Redesigning a minibinder against NsrR

The target is the HTH-type transcriptional repressor NsrR from Escherichia coli.

Target sequence: MQLTSFTDYGLRALIYMASLPEGRMTSISEVTDVYGVSRNHMVKIINQLSRAGYVTAVRGKNGGIRLGKSASAIRIGDVVRELEPLSLVNCSSEFCHITPACRLKQALSKAVQSFLTELDNYTLADLVEENQPLYKLLLVE

Starting binder sequence: ESVAEIVEFLYDVIDEFSDEELEELFAEDPELMDDMMFFLLIANDGEDDLTPEERRELRRIFRKVRRSIRRFRRRLQ

Computed backbone of the complex, before any changes:
């Protein structure tokens, strides 16, 4: 199973922002440069993260974008719920005639819930705190 | 148009156009996308208290994006 690139780079953008020194802002261009991803794709990601309160802008000479909440208040499971389409099979009656009795859909829904419940045990802070190998790889030291 | 109306329009552009279409819309002015996104984030966080200069920049961005959409639509005809 693989997350969509939208969710993947959404999480990576948050990890980068959380890895920056206290008070340091970034930009969409800086984030795209770090990960080598399309600016257009990142704009859509940042738009959705901002609407959900995960990213905000700061005005002024030293302004830019930053996390909209403390990294310790950002649960990874909640970010995935925001960004990832979580339907694993098409069980609509248009595509599947056994939908009313479909045990496969029920089993997959439980698996998705277990996946999200595990991710709810982690905050963004848990991923970045004292993670010196990460800081070196992101060049944020 | 009001700041709120401009903000809504620009968010609709981001949501409605595909990544490929956005690339084409901003191809001649890539910096416009960064500028647009910065001002959208300010407006989302800062309510309606943009400075007069920020309002002028937001209106400038709005006009440029609208012209780009008009050009894009003409090329589809």
């Amino acid at each position: 199973m693989q997350l969509t690139s939208f969710t993947d780079y959404g999480l990576r953008a948050l990890i980068y922002m959380a890895s920056l020194p206290e008070g340091r802002m970034t930009s969409i261009s800086e984030v795209t440069d770090v990960y080598g991803v399309s600016r257009n794709h990142m704009v859509k990601i940042i738009n959705q993260l901002s609407r959900a309160g995960y990213v905000t802008a700061v005005r002024g000479k030293n302004g830019g974008i930053r996390l909209g909440k403390s990294a310790s208040a950002i649960r990874i499971g909640d970010v995935v719920r925001e960004l990832e389409p979580l339907s694993l099979v098409n069980c609509s009656s248009e595509f599947c005639h056994i939908t009313p009795a479909c045990r496969l859909k029920q089993a997959l829904s439980k698996a998705v819930q277990s996946f999200l419940t595990e991710l709810d045990n982690y905050t963004l802070a848990d991923l970045v705190e004292e993670n010196q190998p990460l800081y070196k790889l992101l060049l944020v030291e | 148009e009001s700041v709120a109306e401009i903000v809504e329009f620009l968010y609709d552009v981001i949501d409605e156009f595909s990544d490929e279409e956005l690339e084409e819309l901003f191809a001649e002015d890539p910096e416009l996308m960064d500028d647009m996104m910065f001002f959208l984030l300010i407006a989302n966080d800062g309510e309606d208290d943009l400075t007069p200069e920020e309002r002028r920049e937001l209106r400038r961005i709005f006009r440029k994006v609208r012209r780009s959409i008009r050009r894009f639509r003409r090329r589809l005809q």

No experiment stands behind the structures or binding outcomes described here; all are computed predictions.

The first mutant carries Ile42Val, which leaves predicted affinity about as it is. The binder's Ile42, in helix 3, rests against the target's Arg59. Valine is similar but one carbon smaller, and this mutant cannot be placed reliably on the target, so the fate of that contact is unknown. The starting design remains the incumbent, the best design so far and the one to which new edits are applied.

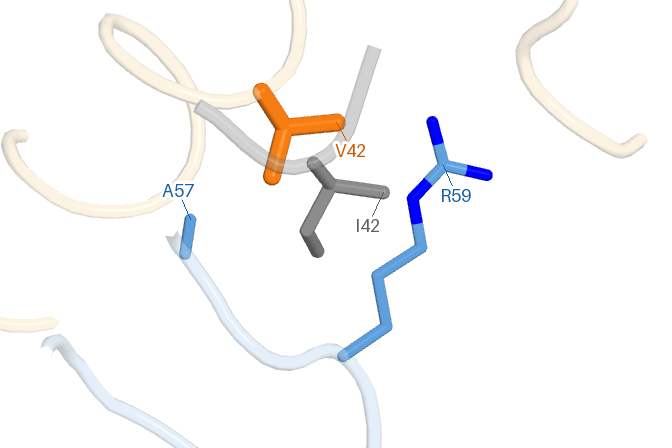
Ile42Val with the target's Ala57 and Arg59, showing the old side chain in gray, the new one in orange and target residues in blue. Throughout, dashed lines are the polar contacts of just the one model drawn; the description keeps to bonds found in a majority of the models.

The next mutant combines Asp34Tyr, Met37Ile and Asn44Asp, and their predicted effect is to weaken binding. All three lie in helix 3. In the incumbent, Asp34 hydrogen-bonds to the target's Ser29 and forms a salt bridge with its Arg39. Met37 lies against the target's Ile28, Val43 and Asn47, while Asn44 grazes the target's Ser50 and Arg51. Losing a carboxylate at 34 or introducing a branched side chain at 37 could be costly, but the mutant has no dependable bound structure and the edits cannot be separated. None is kept.

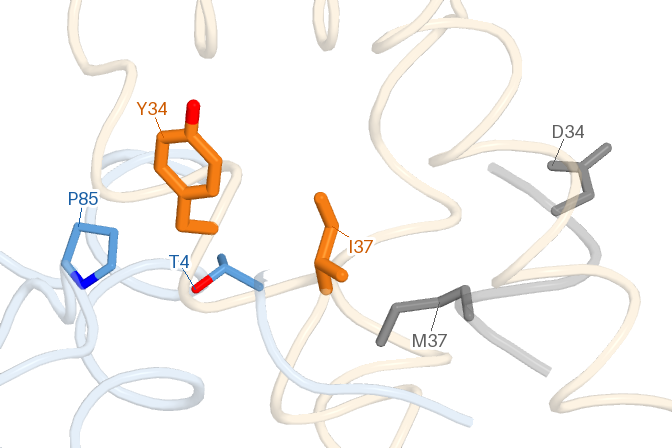
Asp34Tyr and Met37Ile with the target's Thr4 and Pro85, the old binder overlaid on the new pose.

Gly46Trp yields a binder expected to grip the target about as firmly as the incumbent does. This loop glycine has no lasting contact with the target, and the much larger tryptophan only brushes the target's Arg59. Elsewhere, the binder's Ile14 loses the target's Val43, and the binder's Pro30 and Met33 lose the target's Arg39. The added bulk seems to find little to cover, and the edit is dropped.

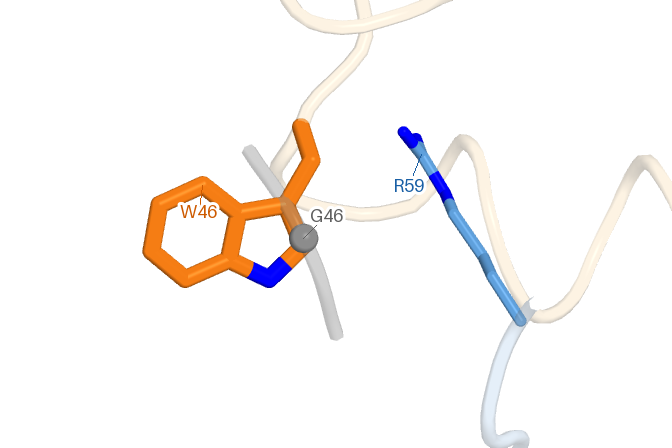
Gly46Trp with the target's Arg59.

Ile14Glu and Gly46Trp, applied together, give a looser binder in the prediction. Ile14, in helix 1, packs against the target's Val43, Lys44 and Asn47; where the mutant sits is uncertain. Because Gly46Trp alone is about neutral, suspicion falls on the glutamate, perhaps because a charge is costly to bury beside a valine. The incumbent stays.

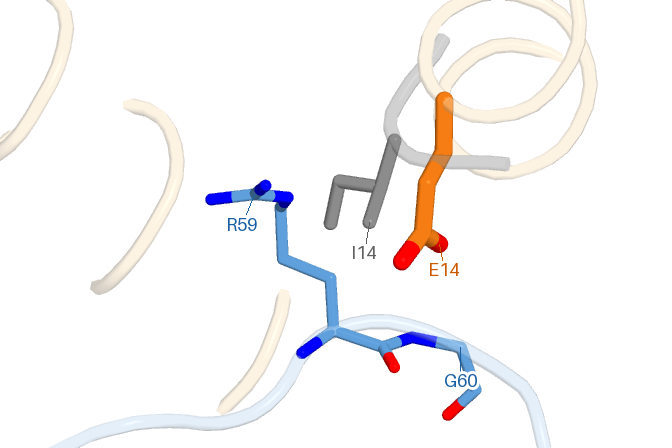
Ile14Glu with the target's Arg59 and Gly60, the old binder overlaid on the new pose.

Met33Tyr leaves computed affinity essentially unchanged. The flexible methionine in helix 3 lies across the target's Arg39, Asn40 and Val43. No trustworthy placement emerges for the mutant, so it is unclear whether the aromatic ring takes over this packing. The edit is not adopted.

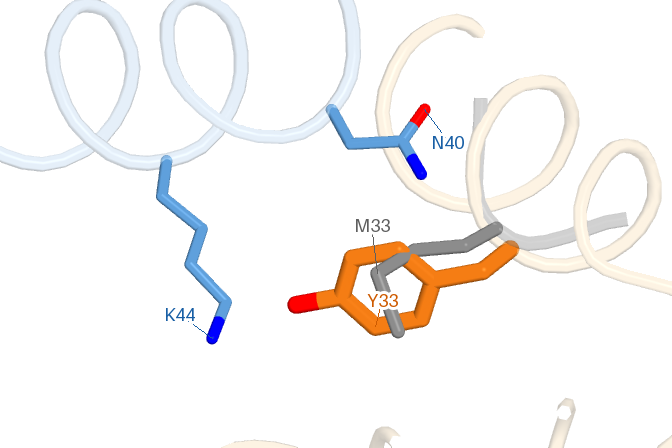
Met33Tyr with the target's Asn40 and Lys44, the old binder overlaid on the new pose.

What Asp19Val, Leu50Tyr and Glu54Trp together do to predicted binding is weaken it. Asp19, in helix 2, hydrogen-bonds to the target's His41 and pairs with its Lys44. Glu54, in helix 4, forms a salt bridge with the target's Arg59, which the binder's loop residue Leu50 lightly touches. The mutant's own contacts are unresolved, but neither valine nor tryptophan can make a salt bridge, a plausible reason for the decline. All three edits are discarded.

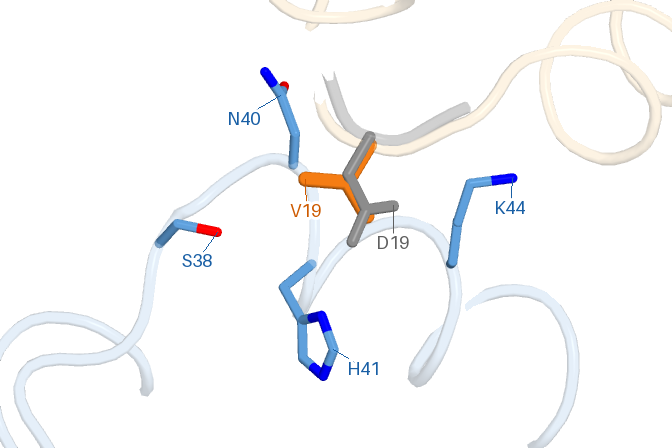
Asp19Val with the target's Ser38, Asn40, His41 and Lys44.

Asp15His with Met33Tyr yields a binder modelled to hold the target less firmly than the incumbent. Asp15, in helix 1, forms a salt bridge with the target's Arg51, which a largely neutral histidine cannot replace. Since Met33Tyr alone makes little difference, this loss is the likelier cause, although there is no reliable structure of the mutant to confirm it. The incumbent is unchanged.

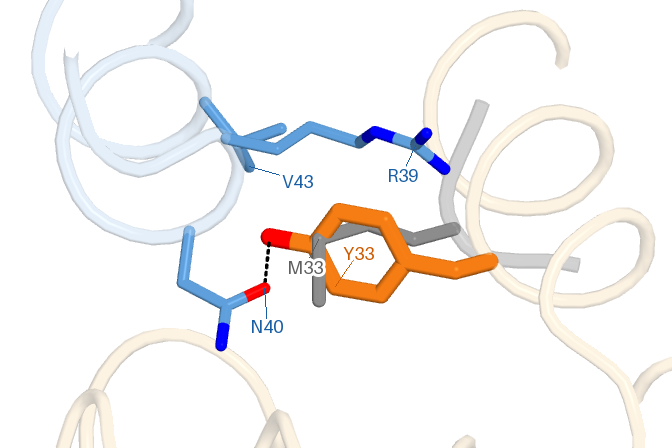
Met33Tyr with the target's Arg39, Asn40 and Val43.

Pro30Gln and Leu41Tyr, both in helix 3, produce a binder predicted to be looser. The backbone of Pro30 accepts a hydrogen bond from the target's Arg39, and Leu41 sits against the target's Ala57, on a strand. Tyrosine may be too large there, or replacing proline may alter the helix. With the mutant's position uncertain, either reading is possible, and both edits are set aside.

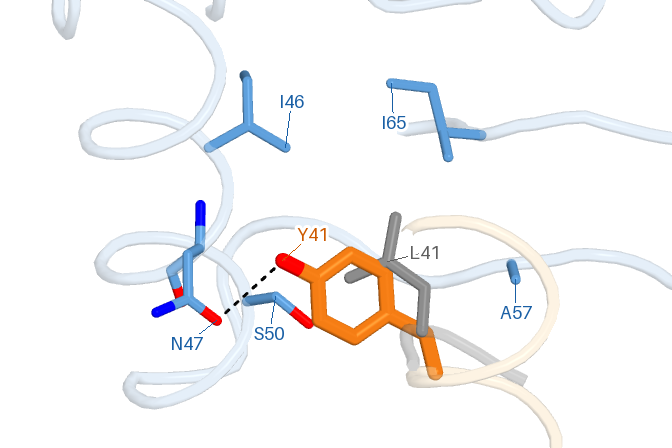
Leu41Tyr with the target's Ile46, Asn47, Ser50, Ala57 and Ile65.

Ile14Tyr with Met37Asn leaves modelled affinity about where it was. Both original side chains cover the target's Val43 and Asn47, and the mutant settles into no clear arrangement. The known contacts do not explain this tolerance, though it suggests that neither original residue is indispensable. The starting design is still the incumbent.

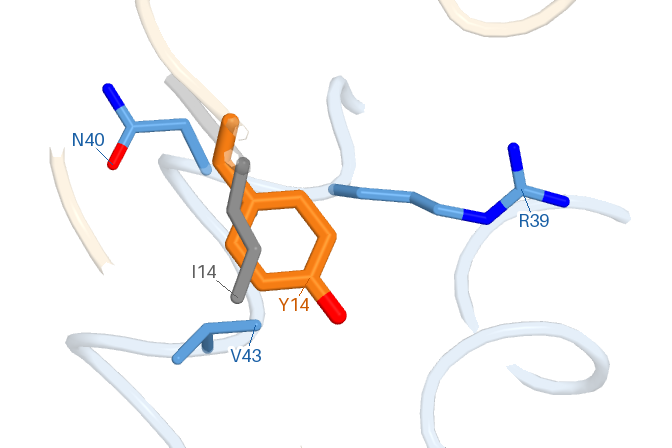
Ile14Tyr with the target's Arg39, Asn40 and Val43, the old binder overlaid on the new pose.

The expected effect of Tyr11Phe and Ile14Leu is to leave binding much as it is. The binder nevertheless shifts. Its position 11 moves from the target's Asn47 to Val43 and Lys44, and its position 14 moves to the target's Arg39 and Asn40. The binder's Asp15 gains a hydrogen bond to the target's Asn40, and its Asp19 bonds to the target's backbone at Ser38 and Arg39. Meanwhile the binder's Pro30 and Asp34 lose their bonds to the target's Arg39, and its Met33 leaves the target's Val43. Gains and losses appear to cancel, and neither edit is retained.

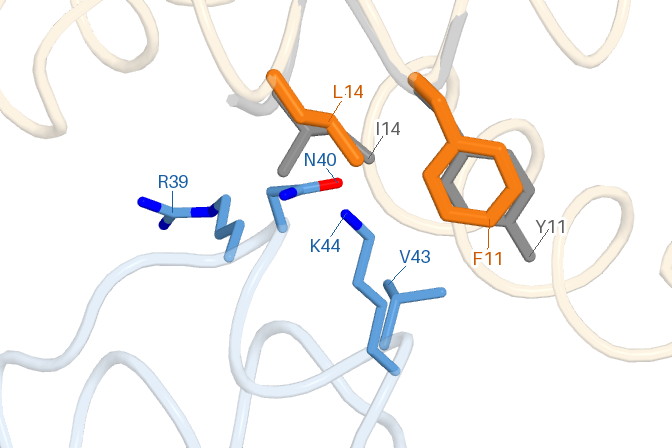
Ile14Leu and Tyr11Phe with the target's Arg39, Asn40, Val43 and Lys44, the old binder overlaid on the new pose.

Glu23Asp, Ala43Gly and Asp45Glu yield a binder predicted to grip more firmly than the incumbent. Position 23, in helix 2, trades a glancing contact with the target's Asn40 for one with its Arg39. In helix 3, position 45 likewise moves from the target's Thr56 to its Ala57, and position 43 has no persistent contact before or after. The binder's Leu41 now reaches the target's Ile46, although Pro30 and Asp34 of the binder lose their bonds to the target's Arg39. Helix 3 may be seated better, but these contacts explain the gain poorly and single out no edit. This mutant becomes the incumbent.

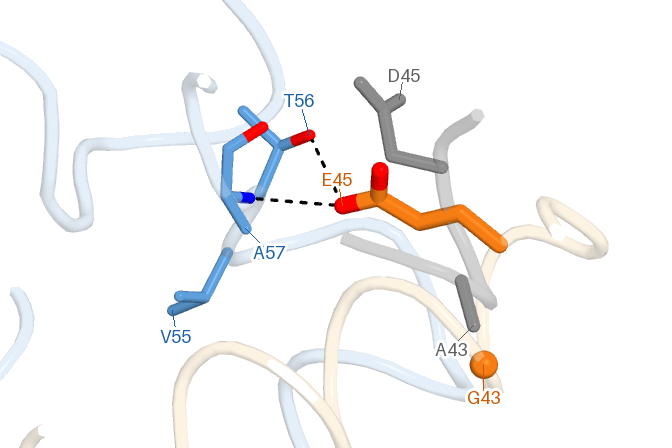
Asp45Glu and Ala43Gly with the target's Val55, Thr56 and Ala57.

Glu1Gln and Asp34Glu, applied to this new incumbent, give a binder computed to be tighter. Position 1 makes no steady contact in either form. Asp34 hydrogen-bonds only to the target's Ser29, whereas Glu34 keeps that bond, packs against the target's Ser27 and Ile28, and bonds to the backbone of its Ile28 and Ser29. The extra methylene plausibly brings the carboxylate within reach of backbone NH groups, although the two edits are not tested apart. Elsewhere, the binder's Phe17 backbone bonds to the target's Lys44, and the binder's Asp19 engages the target's His41. Both edits are carried forward.

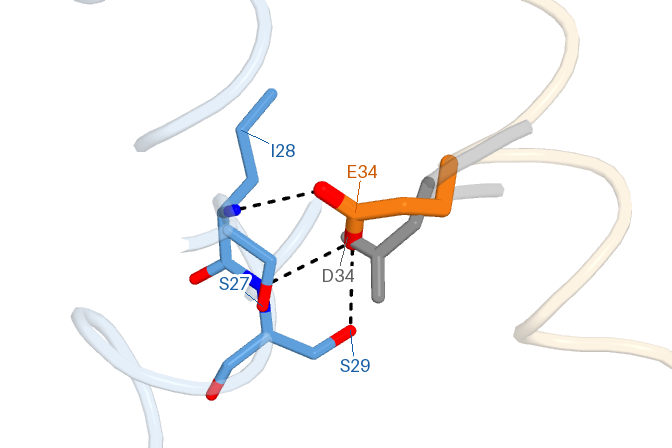
Asp34Glu with the target's Ser27, Ile28 and Ser29.

Met33Glu with Ile42Tyr sharply weakens predicted affinity. Position 33 exchanges packing on the target's Arg39 and Val43 for a salt bridge with that arginine. Position 42 leaves the target's Arg59 to lie against its Ala57, hydrogen-bonding to that residue's backbone and to the target's Ser50. The whole binder shifts: its Tyr11, Asp15 and Asp19 find new partners, while the bonds from its Phe17 to the target's Lys44 and from its Asp19 to the target's His41 disappear. The new polar contacts apparently do not repay the lost packing, and both edits are rejected.

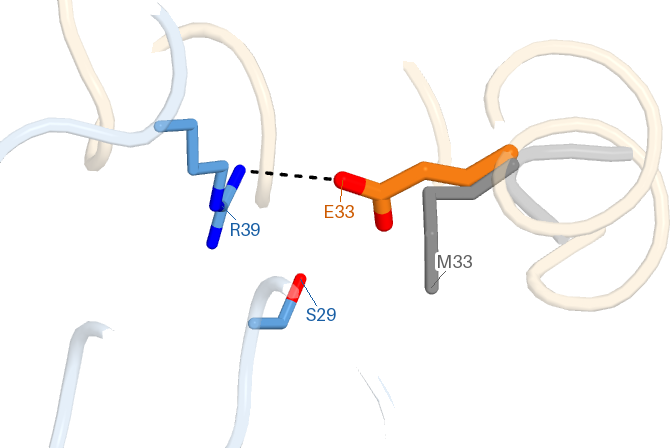
Met33Glu with the target's Ser29 and Arg39, the old binder overlaid on the new pose.

What Glu34Ala does to modelled binding is weaken it greatly. Alanine has neither the reach nor the carboxylate with which Glu34 engages the target's Ser27, Ile28 and Ser29, and the mutant finds no convincing position on the target. As a single edit, it is good evidence that this glutamate anchors the predicted interface. The incumbent keeps Glu34.

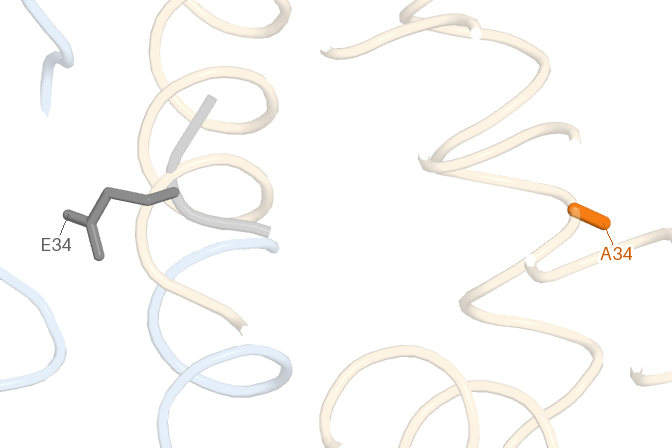
Glu34Ala, the old binder overlaid on the new pose, with no target residue near enough to be drawn.

Met37Gly yields a binder predicted to grip the target far more firmly than the incumbent. Methionine packs against the target's Ile28, Val43 and Asn47, whereas glycine merely skims the first two. New hydrogen bonds join the binder's Tyr11, Asp19 and Asp23 to the target's Asn47, Asn40 and Arg39 backbone, respectively. The binder's Phe17 releases the target's Lys44, and its Asp19 releases the target's His41. Glycine usually destabilizes a helix, but here removing the side chain may let the surrounding surfaces come together. That would fit the lack of gain with the larger isoleucine and asparagine, though each came with other edits. Met37Gly is kept.

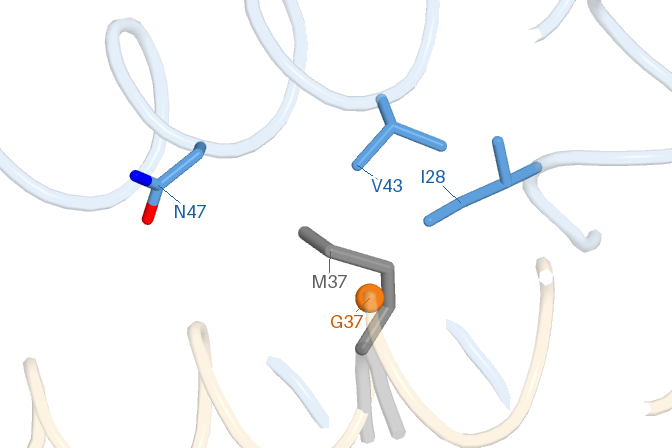
Met37Gly with the target's Ile28, Val43 and Asn47.

This mutant is the best design overall, with a confidently modelled interface and far better predicted binding than the start. It carries Glu1Gln, Glu23Asp, Asp34Glu, Met37Gly, Ala43Gly and Asp45Glu.

Final binder sequence: QSVAEIVEFLYDVIDEFSDEELDELFAEDPELMEDMGFFLLIGNEGEDDLTPEERRELRRIFRKVRRSIRRFRRRLQ

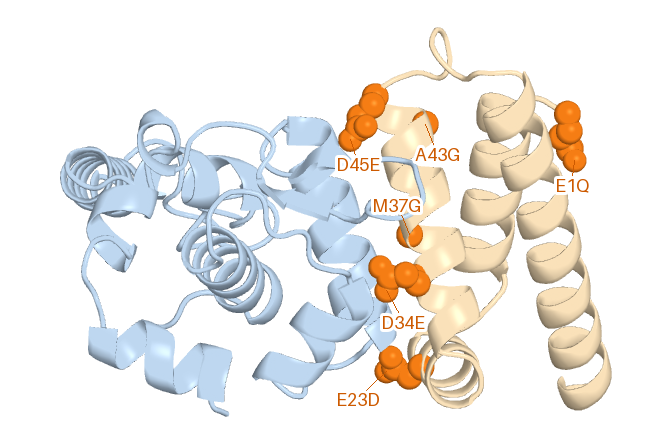
The final complex, with the target in pale blue, the binder in pale orange and side chains that differ from the start as orange spheres.

Against NsrR, the predictions most clearly favor two features of the binder's helix 3: a glutamate at 34, long enough to bond to the backbone of the target's Ile28 and Ser29, and a glycine at 37, opposite the target's Ile28 and Val43. Around these, the favored design has hydrophobic side chains. Phe26 and Met33 cover the target's Arg39 and Val43, Leu41 meets the target's Ile46, Ser50 and Ala57, and Phe38 and Ile42 lie against the target's loop at Arg59.

Polar groups complete the modelled interface, though their individual worth is untested. The binder's Asp19 pairs with the target's Lys44, and its Asp49 and Glu54 with the target's Arg59. Its Asp23 bonds to the target's backbone at Arg39 and Asn40, its Glu45 to the target's Thr56 and Ala57, and its Tyr11 and Asn44 to the target's Asn47. The predictions argue most strongly against trimming Glu34 to alanine. On the less direct evidence of combined edits, they also disfavor removing the binder's acids at 15, 19 and 54, placing a negative charge at its packing positions 14 and 33, and introducing tyrosine at 41 or 42.